Substitutions in a nanobody designed against a Bifidobacterium transcriptional regulator

The starting design was a nanobody modelled against a helix-turn-helix transcriptional regulator from Bifidobacterium, lying across a helical surface and an adjoining loop. All structures and binding outcomes here were computed, and none was measured.

Target: MSEPAMDDLRRLVVDLDRDLAGLRDVVGVRRSVALADGDCDVSVTAIGANLLRLRDPVCTQAQLAQMMRRDGYKWSASTVWAIETGQRNLRLDEAVRVVQHLGYGVDALFELISPVKAGGES

Starting nanobody: QVQLVESGGGLVRPGGSLRLSCAASGSTSNIYSRGWYRQAPGKQRELVARIDIDGNIYYADSVKGRFTISRDNAKNAVYLQMNSLKPEDTAVYYCNANAYYRGAEVYWGQGTQVTVSS

The two are predicted to dock like this:
Amino acid sequence: MSEPAMDDLRRLVVDLDRDLAGLRDVVGVRRSVALADGDCDVSVTAIGANLLRLRDPVCTQAQLAQMMRRDGYKWSASTVWAIETGQRNLRLDEAVRVVQHLGYGVDALFELISPVKAGGES
Amino acid sequence: QVQLVESGGGLVRPGGSLRLSCAASGSTSNIYSRGWYRQAPGKQRELVARIDIDGNIYYADSVKGRFTISRDNAKNAVYLQMNSLKPEDTAVYYCNANAYYRGAEVYWGQGTQVTVSS
């Protein structure tokens, strides 16, 4: 393949990548940040604090538990409280249903493992 | 920024019907779900119905079979058809949108009163 033809192919690849990125922004598809970024916090305490942050504007602990019970989980308001205070793990299957019940898609799982942003105190 | 405007509330007799509408404007491309909540005096706000971008629908047990949520994506609108209304359905009804882009955002309308009374 000639050198000018390779330059044309390289330009096409760059253009398609730019167009795809633009389309994702328009349709609201969030590109996942790679797990190797180092800006995740998977501790039980961080997941709990993030669940509280996501749930509180939307519903009470009892209401979230009710929605989880409709999916067959044995949840109560105290289950939500235990997760939010870091005393109970949130399983991945539970987390998927939780973010959906809060009105989001599966991409919002990244909110649960975000660094706790209110931790500005030294 | 998303603005939500409800309409269609009013006074109706038990057994009657109302259709609520909610128009969304602004940066609506990041909305994952649209829903209806209600709050009666002295009660906590509760989710009544929700529809997400995949078309999954939730109804509260108290309204199943009586209420139907629908959407018109071309008009950026969601609707709540409320049939067989009961006095217990009396509340302020709020349109809701949950958006996700670089973070989770929750939007609320100003509310529309529904009163079911003899």

Numbering is sequential along each chain and follows no antibody scheme. The binder's three variable loops (CDRs) converged on target residues H101 to G105. Binder S33 in CDR1, R50 in CDR2 and N98 in CDR3 hydrogen-bonded to that stretch of backbone, while binder Y32 and A104 rested against target Y104. On one flank, binder Y100 covered target D107, A108 and E111. On the other, the framework met target P57, V58 and Q63, and binder Y58, Y59 and D61 engaged target R70. Each round altered the best binder so far, called the reference.

Round 1 made S to T at position 33, Y to K at 101, R to Y at 102 and E to F at 105. Predicted binding went sharply downward. No reliable placement emerged. Only binder S33 had held a firm contact, to the target G103 backbone, so threonine's extra methyl may have crowded it, though this was not isolated.

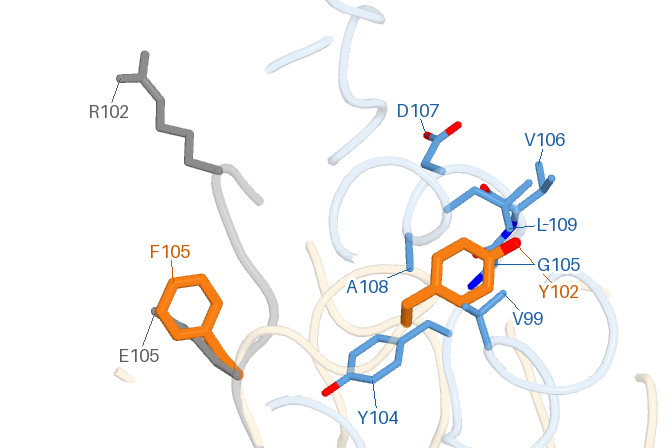
E to F at 105 and R to Y at 102 near target Y104 and D107, with old side chains gray, new ones orange and target residues blue. Throughout, dashed lines are the polar contacts of just the one model drawn; the discussion ignores those that don't recur across predictions.

Round 2 tried Y to L at position 32, Y to F at 59, N to L at 98 and E to I at 105. In silico, affinity declined steeply, and the binding geometry became uncertain. Leucine cannot reproduce the side-chain hydrogen bond from binder N98 to the target L102 backbone, one plausible cost among several.

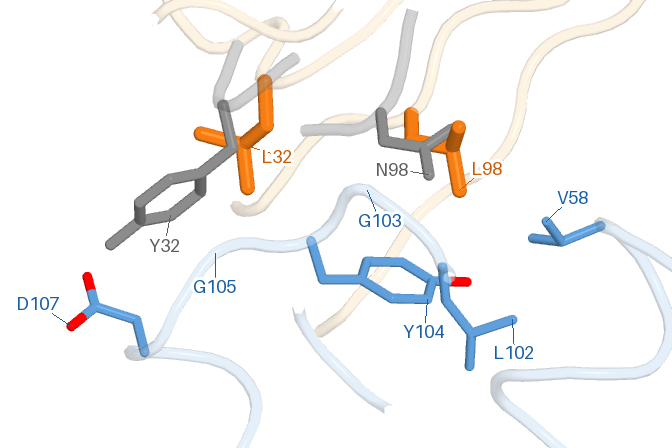
N to L at 98 and Y to L at 32 near target L102 to G105.

Round 3 combined A to I at position 99, Y to W at 100, R to P at 102 and A to G at 104. This binder was predicted to fall far short of the reference. It could not be placed reliably. Added bulk and altered backbone flexibility may have disturbed how CDR3 met target Y104 and the following helix.

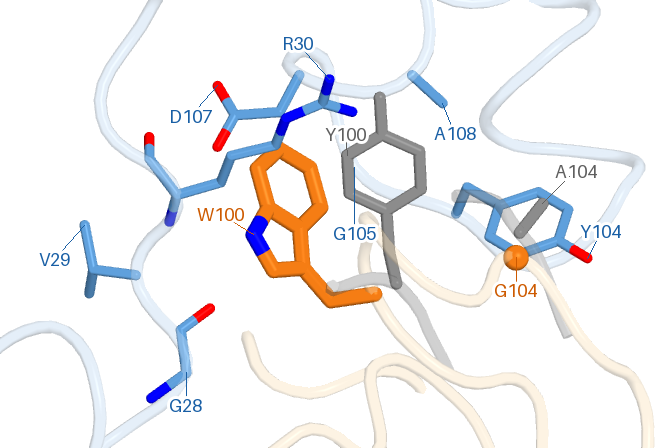
Y to W at 100 and A to G at 104 near target Y104, D107 and A108.

Round 4 made S to A at position 33, D to I at 52, Y to F at 58 and E to R at 105. Predicted binding moved upward, and this became the reference. The binder shifted, with its F58 lying against target Q63, Q66 and M67 where tyrosine had bonded to R70. Binder A33 traded a hydrogen bond for packing against target G103, I52 grazed target Q100 and H101, and R105 stayed peripheral. Binder Y32 also reached target G103, L47 met target Q63, and R50 gained a bond to the target L102 backbone. Less polar side chains may have allowed a snugger seat, but the credit belonged to the set.

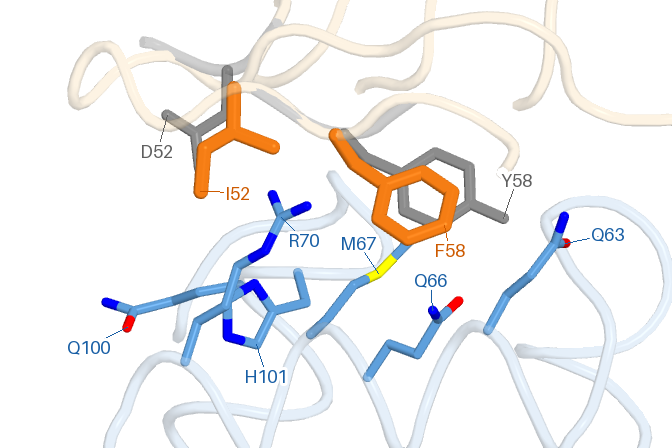
Y to F at 58 and D to I at 52 near target Q66, M67, R70 and H101.

Round 5 tried R to E at position 50, N to G at 56, A to D at 104 and R to V at 105. Computed affinity dropped far below the reference, with no dependable pose. Binder R50 had donated hydrogen bonds to the target H101 and L102 backbone, which glutamate cannot do, and the new aspartate may have repelled target E111.

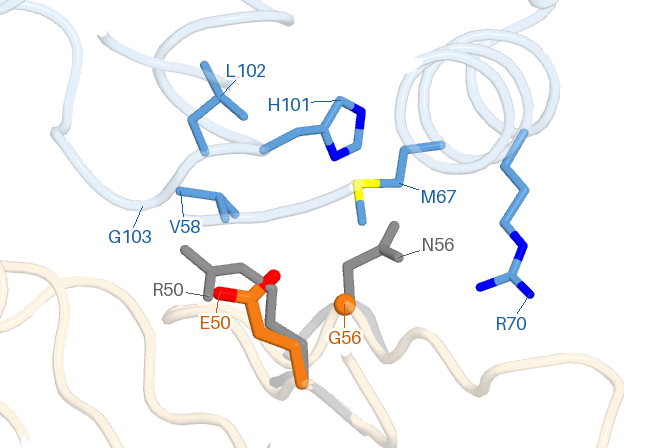
R to E at 50 and N to G at 56 near target R70, H101 and L102.

Round 6 combined Y to H at position 32, I to H at 52, R to T at 102 and G to Y at 103. The variant greatly underperformed in the prediction. Binder H52 bonded to the target Q100 backbone and T102 met target R31, but H32 no longer covered target G103, L47 left target Q63, and R50 lost its bond to target L102. The new contacts apparently did not compensate.

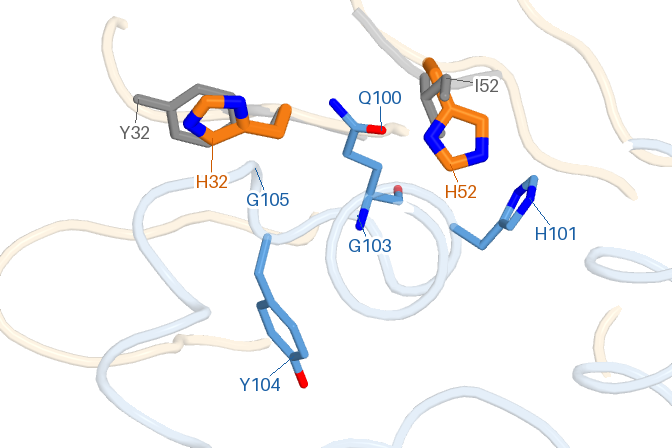
Y to H at 32 and I to H at 52 near target Q100, H101 and Y104.

Round 7 made N to G at position 56 and V to I at 106. Modelled binding rose, and both were carried forward. The longer binder I106 kept target Y104 and also reached P57, plausibly burying more nonpolar surface. Binder G56 gave up only a glancing contact with target R70, and L47 left target Q63. Neither substitution was tested alone.

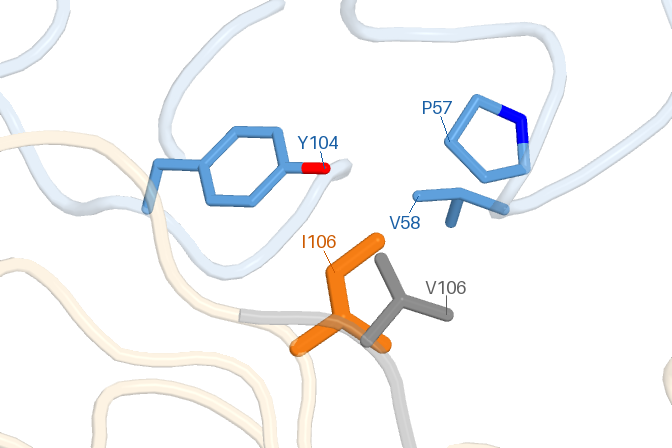
V to I at 106 near target P57, V58 and Y104.

Round 8 tried I to E at position 57, F to L at 58, A to K at 104 and R to Y at 105. In silico, affinity fell sharply, and no trustworthy complex emerged. Losing the binder F58 ring, a broad surface against target Q63, Q66 and M67, was one possible cause.

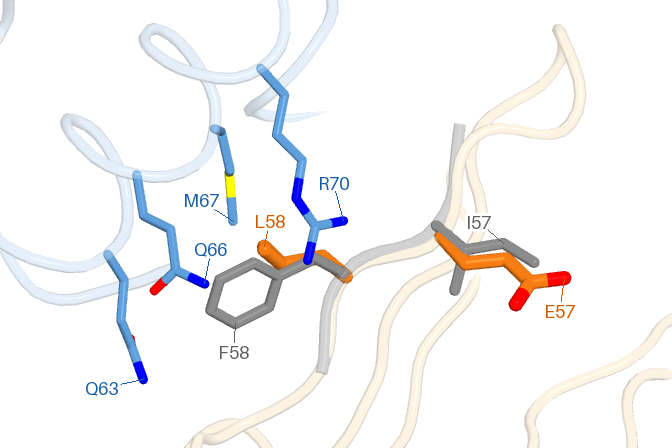
F to L at 58 and I to E at 57 near target Q63, Q66, M67 and R70.

Round 9 paired I to F at position 52 with Y to D at 100. This binder was predicted to underperform the reference. Binder F52 still met target H101. Binder D100 bonded to the backbone of target G105, D107 and A108, but lost E111 and put negative charge beside D107. Repulsion may have outweighed those bonds. Other losses included a salt bridge that the reference made between binder D54 and target R97.

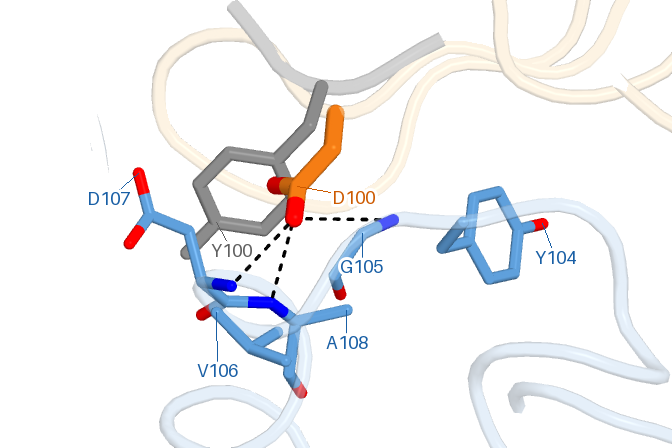
Y to D at 100 near target G105, D107 and A108.

Round 10 made I to N at position 52, F to Y at 58, R to E at 105 and I to V at 106. Predicted binding turned steeply downward, leaving the pose unresolved. Three substitutions restored starting residues and the other put a polar group by target H101. Weaker nonpolar packing was plausible, but the contacts did not explain so large a fall.

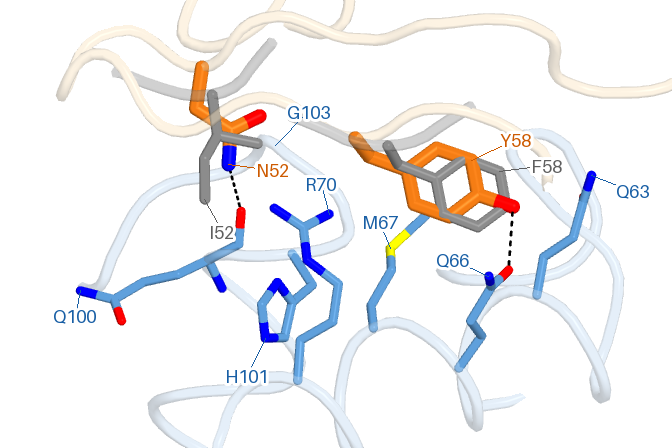
F to Y at 58 and I to N at 52 near target Q66, M67 and H101.

Round 11 tried A to S at position 99, Y to E at 100, R to Y at 102 and G to R at 103. Computed affinity declined greatly. Binder E100 bonded to the target G105 and D107 backbone but gave up tyrosine's packing on target Y104, A108 and E111. As in round 9, an acid sat beside target D107, probably unfavorably, and the bridge to target R97 disappeared.

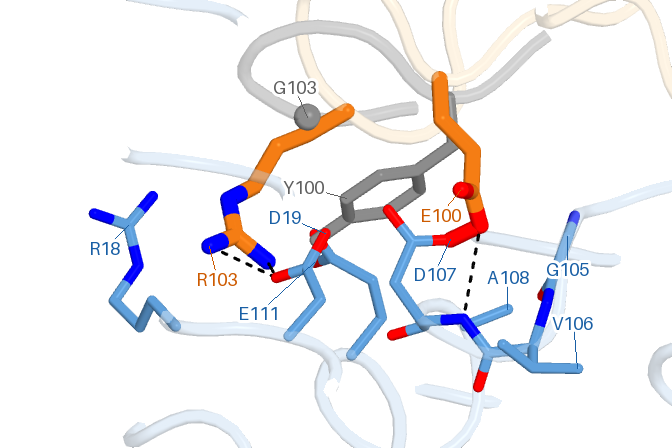
Y to E at 100 and G to R at 103 near target G105, D107 and E111.

Round 12 combined Y to W at position 32, D to T at 54, A to I at 99 and R to I at 102. The variant trailed far behind in predicted binding and had no credible placement. Threonine removed the charge that paired with target R97, and tryptophan may have been too large against the target's G103 to G105 loop.

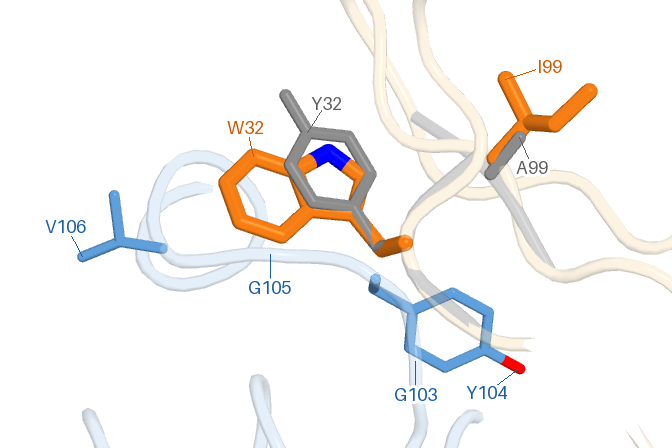
Y to W at 32 and A to I at 99 near target G103 to V106.

Round 13 made Y to T at position 32 and R to K at 50. Modelled binding went down. Binder T32 bonded to the target G103 backbone but left G105, while binder K50 kept the bond to target L102 but not H101. The bridge to target R97 also went. Despite some gains in CDR3, the smaller side chains may have covered the site less well.

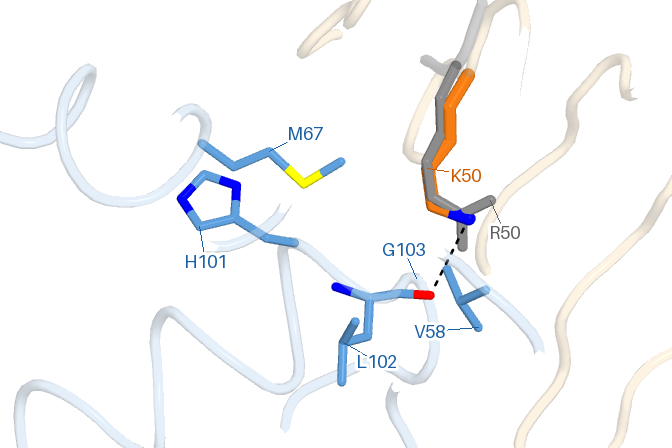
R to K at 50 near target H101, L102 and G103.

Round 14 tried Y to H at position 32, Y to E at 101, R to G at 102 and A to P at 104. In silico, affinity improved, and all four entered the reference. Binder P104 nestled against target L54, Y104 and E111, and its ring may have stiffened CDR3. Binder H32 covered target G103 to G105, so histidine alone probably did not explain round 6. Binder E101 and G102 made no lasting contact, and I52 gained target Q100. The improvement came despite binder R50 losing its backbone bonds and I106 leaving target Y104.

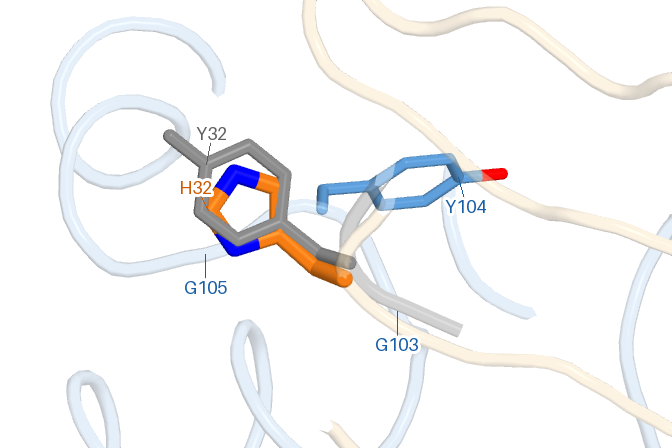
Y to H at 32 near target G103, Y104 and G105.

Round 15 paired A to P at position 33 with R to M at 105. This binder was predicted to do far worse than the reference. Binder M105 stayed marginal, but P33 lost target G103 and neighboring H32 came off the target loop altogether. Proline's constrained backbone probably distorted CDR1.

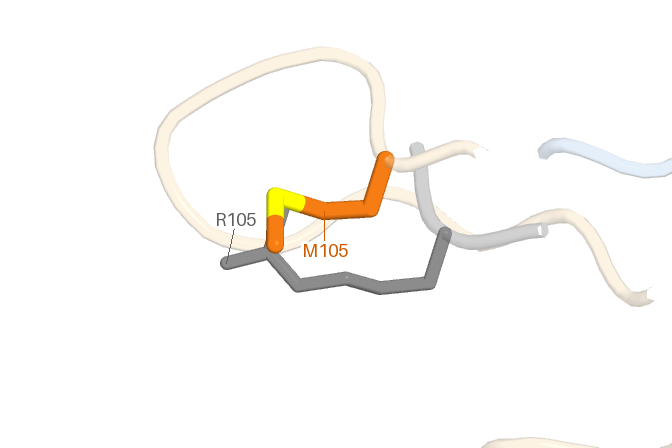
R to M at 105, with no target residue near enough to draw.

Round 16 made A to G at position 33, R to F at 50, Y to G at 100 and G to F at 103. Predicted binding moved downward. In a shifted pose, binder G33 and G100 formed backbone bonds with target G103 and Y104 respectively, F50 lay against target L102 and G103, and F103 only brushed target E111. Losing tyrosine's coverage of the target helix may have outweighed the gains.

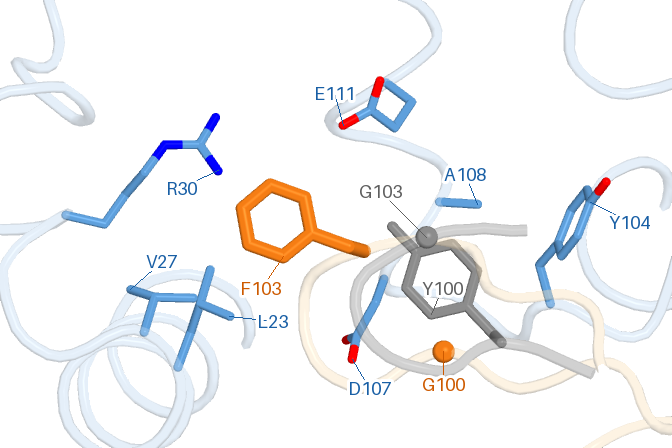
Y to G at 100 and G to F at 103 near target Y104, D107, A108 and E111.

Round 17 tried I to Q at position 52 and N to Y at 98. Computed affinity fell steeply. Binder Q52 bonded to the target Q100 backbone and R50 recovered its bonds, while Y98 reached target V58 but lacked asparagine's bond to target L102. Binder H32 lost target G103 and G105, and the bridge to target R97 broke, suggesting that the bulkier ring unsettled the fit.

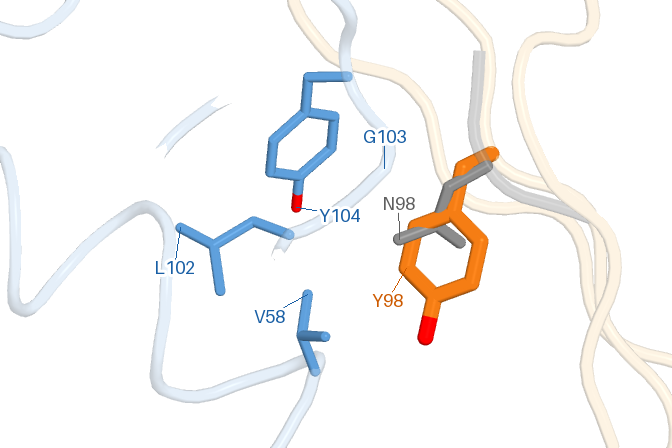
N to Y at 98 near target V58, L102, G103 and Y104.

Round 18 combined R to K at position 50, I to S at 52, N to F at 98 and Y to W at 100. The variant greatly underperformed in the prediction. Binder K50 bonded to the target H101 backbone, but S52 made no stable contact. Binder F98 and W100 still packed, though without the hydrogen bonds to target L102 and E111 respectively. Larger rings seemed a poor exchange for those bonds.

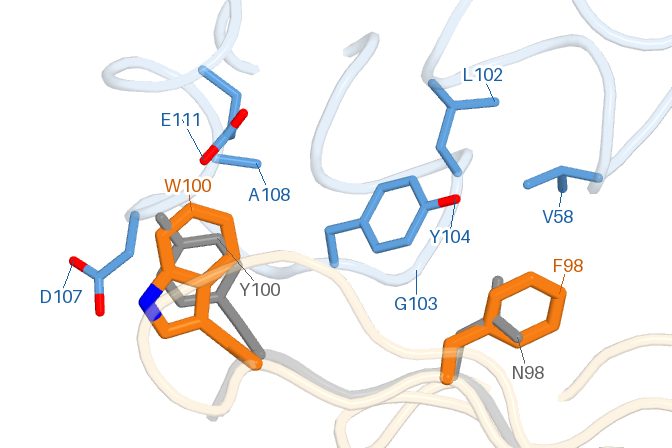
Y to W at 100 and N to F at 98 near target L102, Y104, D107 and E111.

Round 19 made G to Q at position 56, I to V at 57, N to Y at 98 and P to E at 104. Modelled binding went far downward, with no convincing pose. Replacing binder N98 again, and putting an acid where proline had met target L54 and E111, were both plausible causes.

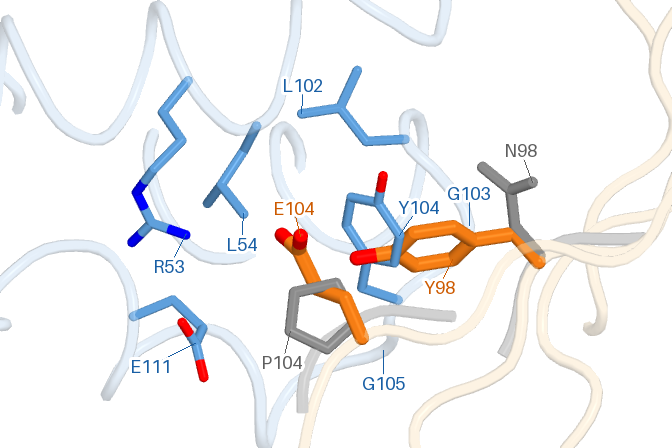
N to Y at 98 and P to E at 104 near target L54, L102, Y104 and E111.

The best design was the round 14 variant, which also carried the substitutions of rounds 4 and 7 and was predicted to bind far better than the start, with a confidently modelled interface.

Final nanobody: QVQLVESGGGLVRPGGSLRLSCAASGSTSNIHARGWYRQAPGKQRELVARIIIDGGIFYADSVKGRFTISRDNAKNAVYLQMNSLKPEDTAVYYCNANAYEGGPRIYWGQGTQVTVSS

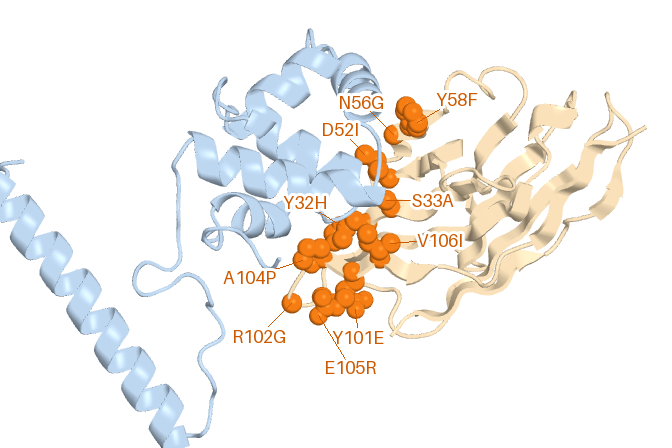
The whole final complex, with the target pale blue, the binder pale orange and side chains that differ from the start as orange spheres.

The predictions favored a close fit around the target's G103 to G105 loop, where glycines leave the backbone accessible. On the binder, that meant a modest ring (H or Y) at 32, a small alanine at 33, and asparagine at 98 bonding to the target L102 backbone. Around this center they favored nonpolar packing: binder I52 on target Q100 and H101, F58 on target Q63, Q66 and M67, P104 on target L54 and Y104, and I106 on target P57. Binder Y100 and Y37 combined packing with hydrogen bonds to target E111 and V58 respectively, while binder D54 paired with target R97 and D61 bonded to target Q66.

Because substitutions always came in groups, these preferences remain inferences. With that caution, the predictions favored avoiding an acid or glycine at binder position 100, proline at 33, bulky replacements at 98, tryptophan at 32 or 100, and new hydrogen bonds gained at the expense of existing packing.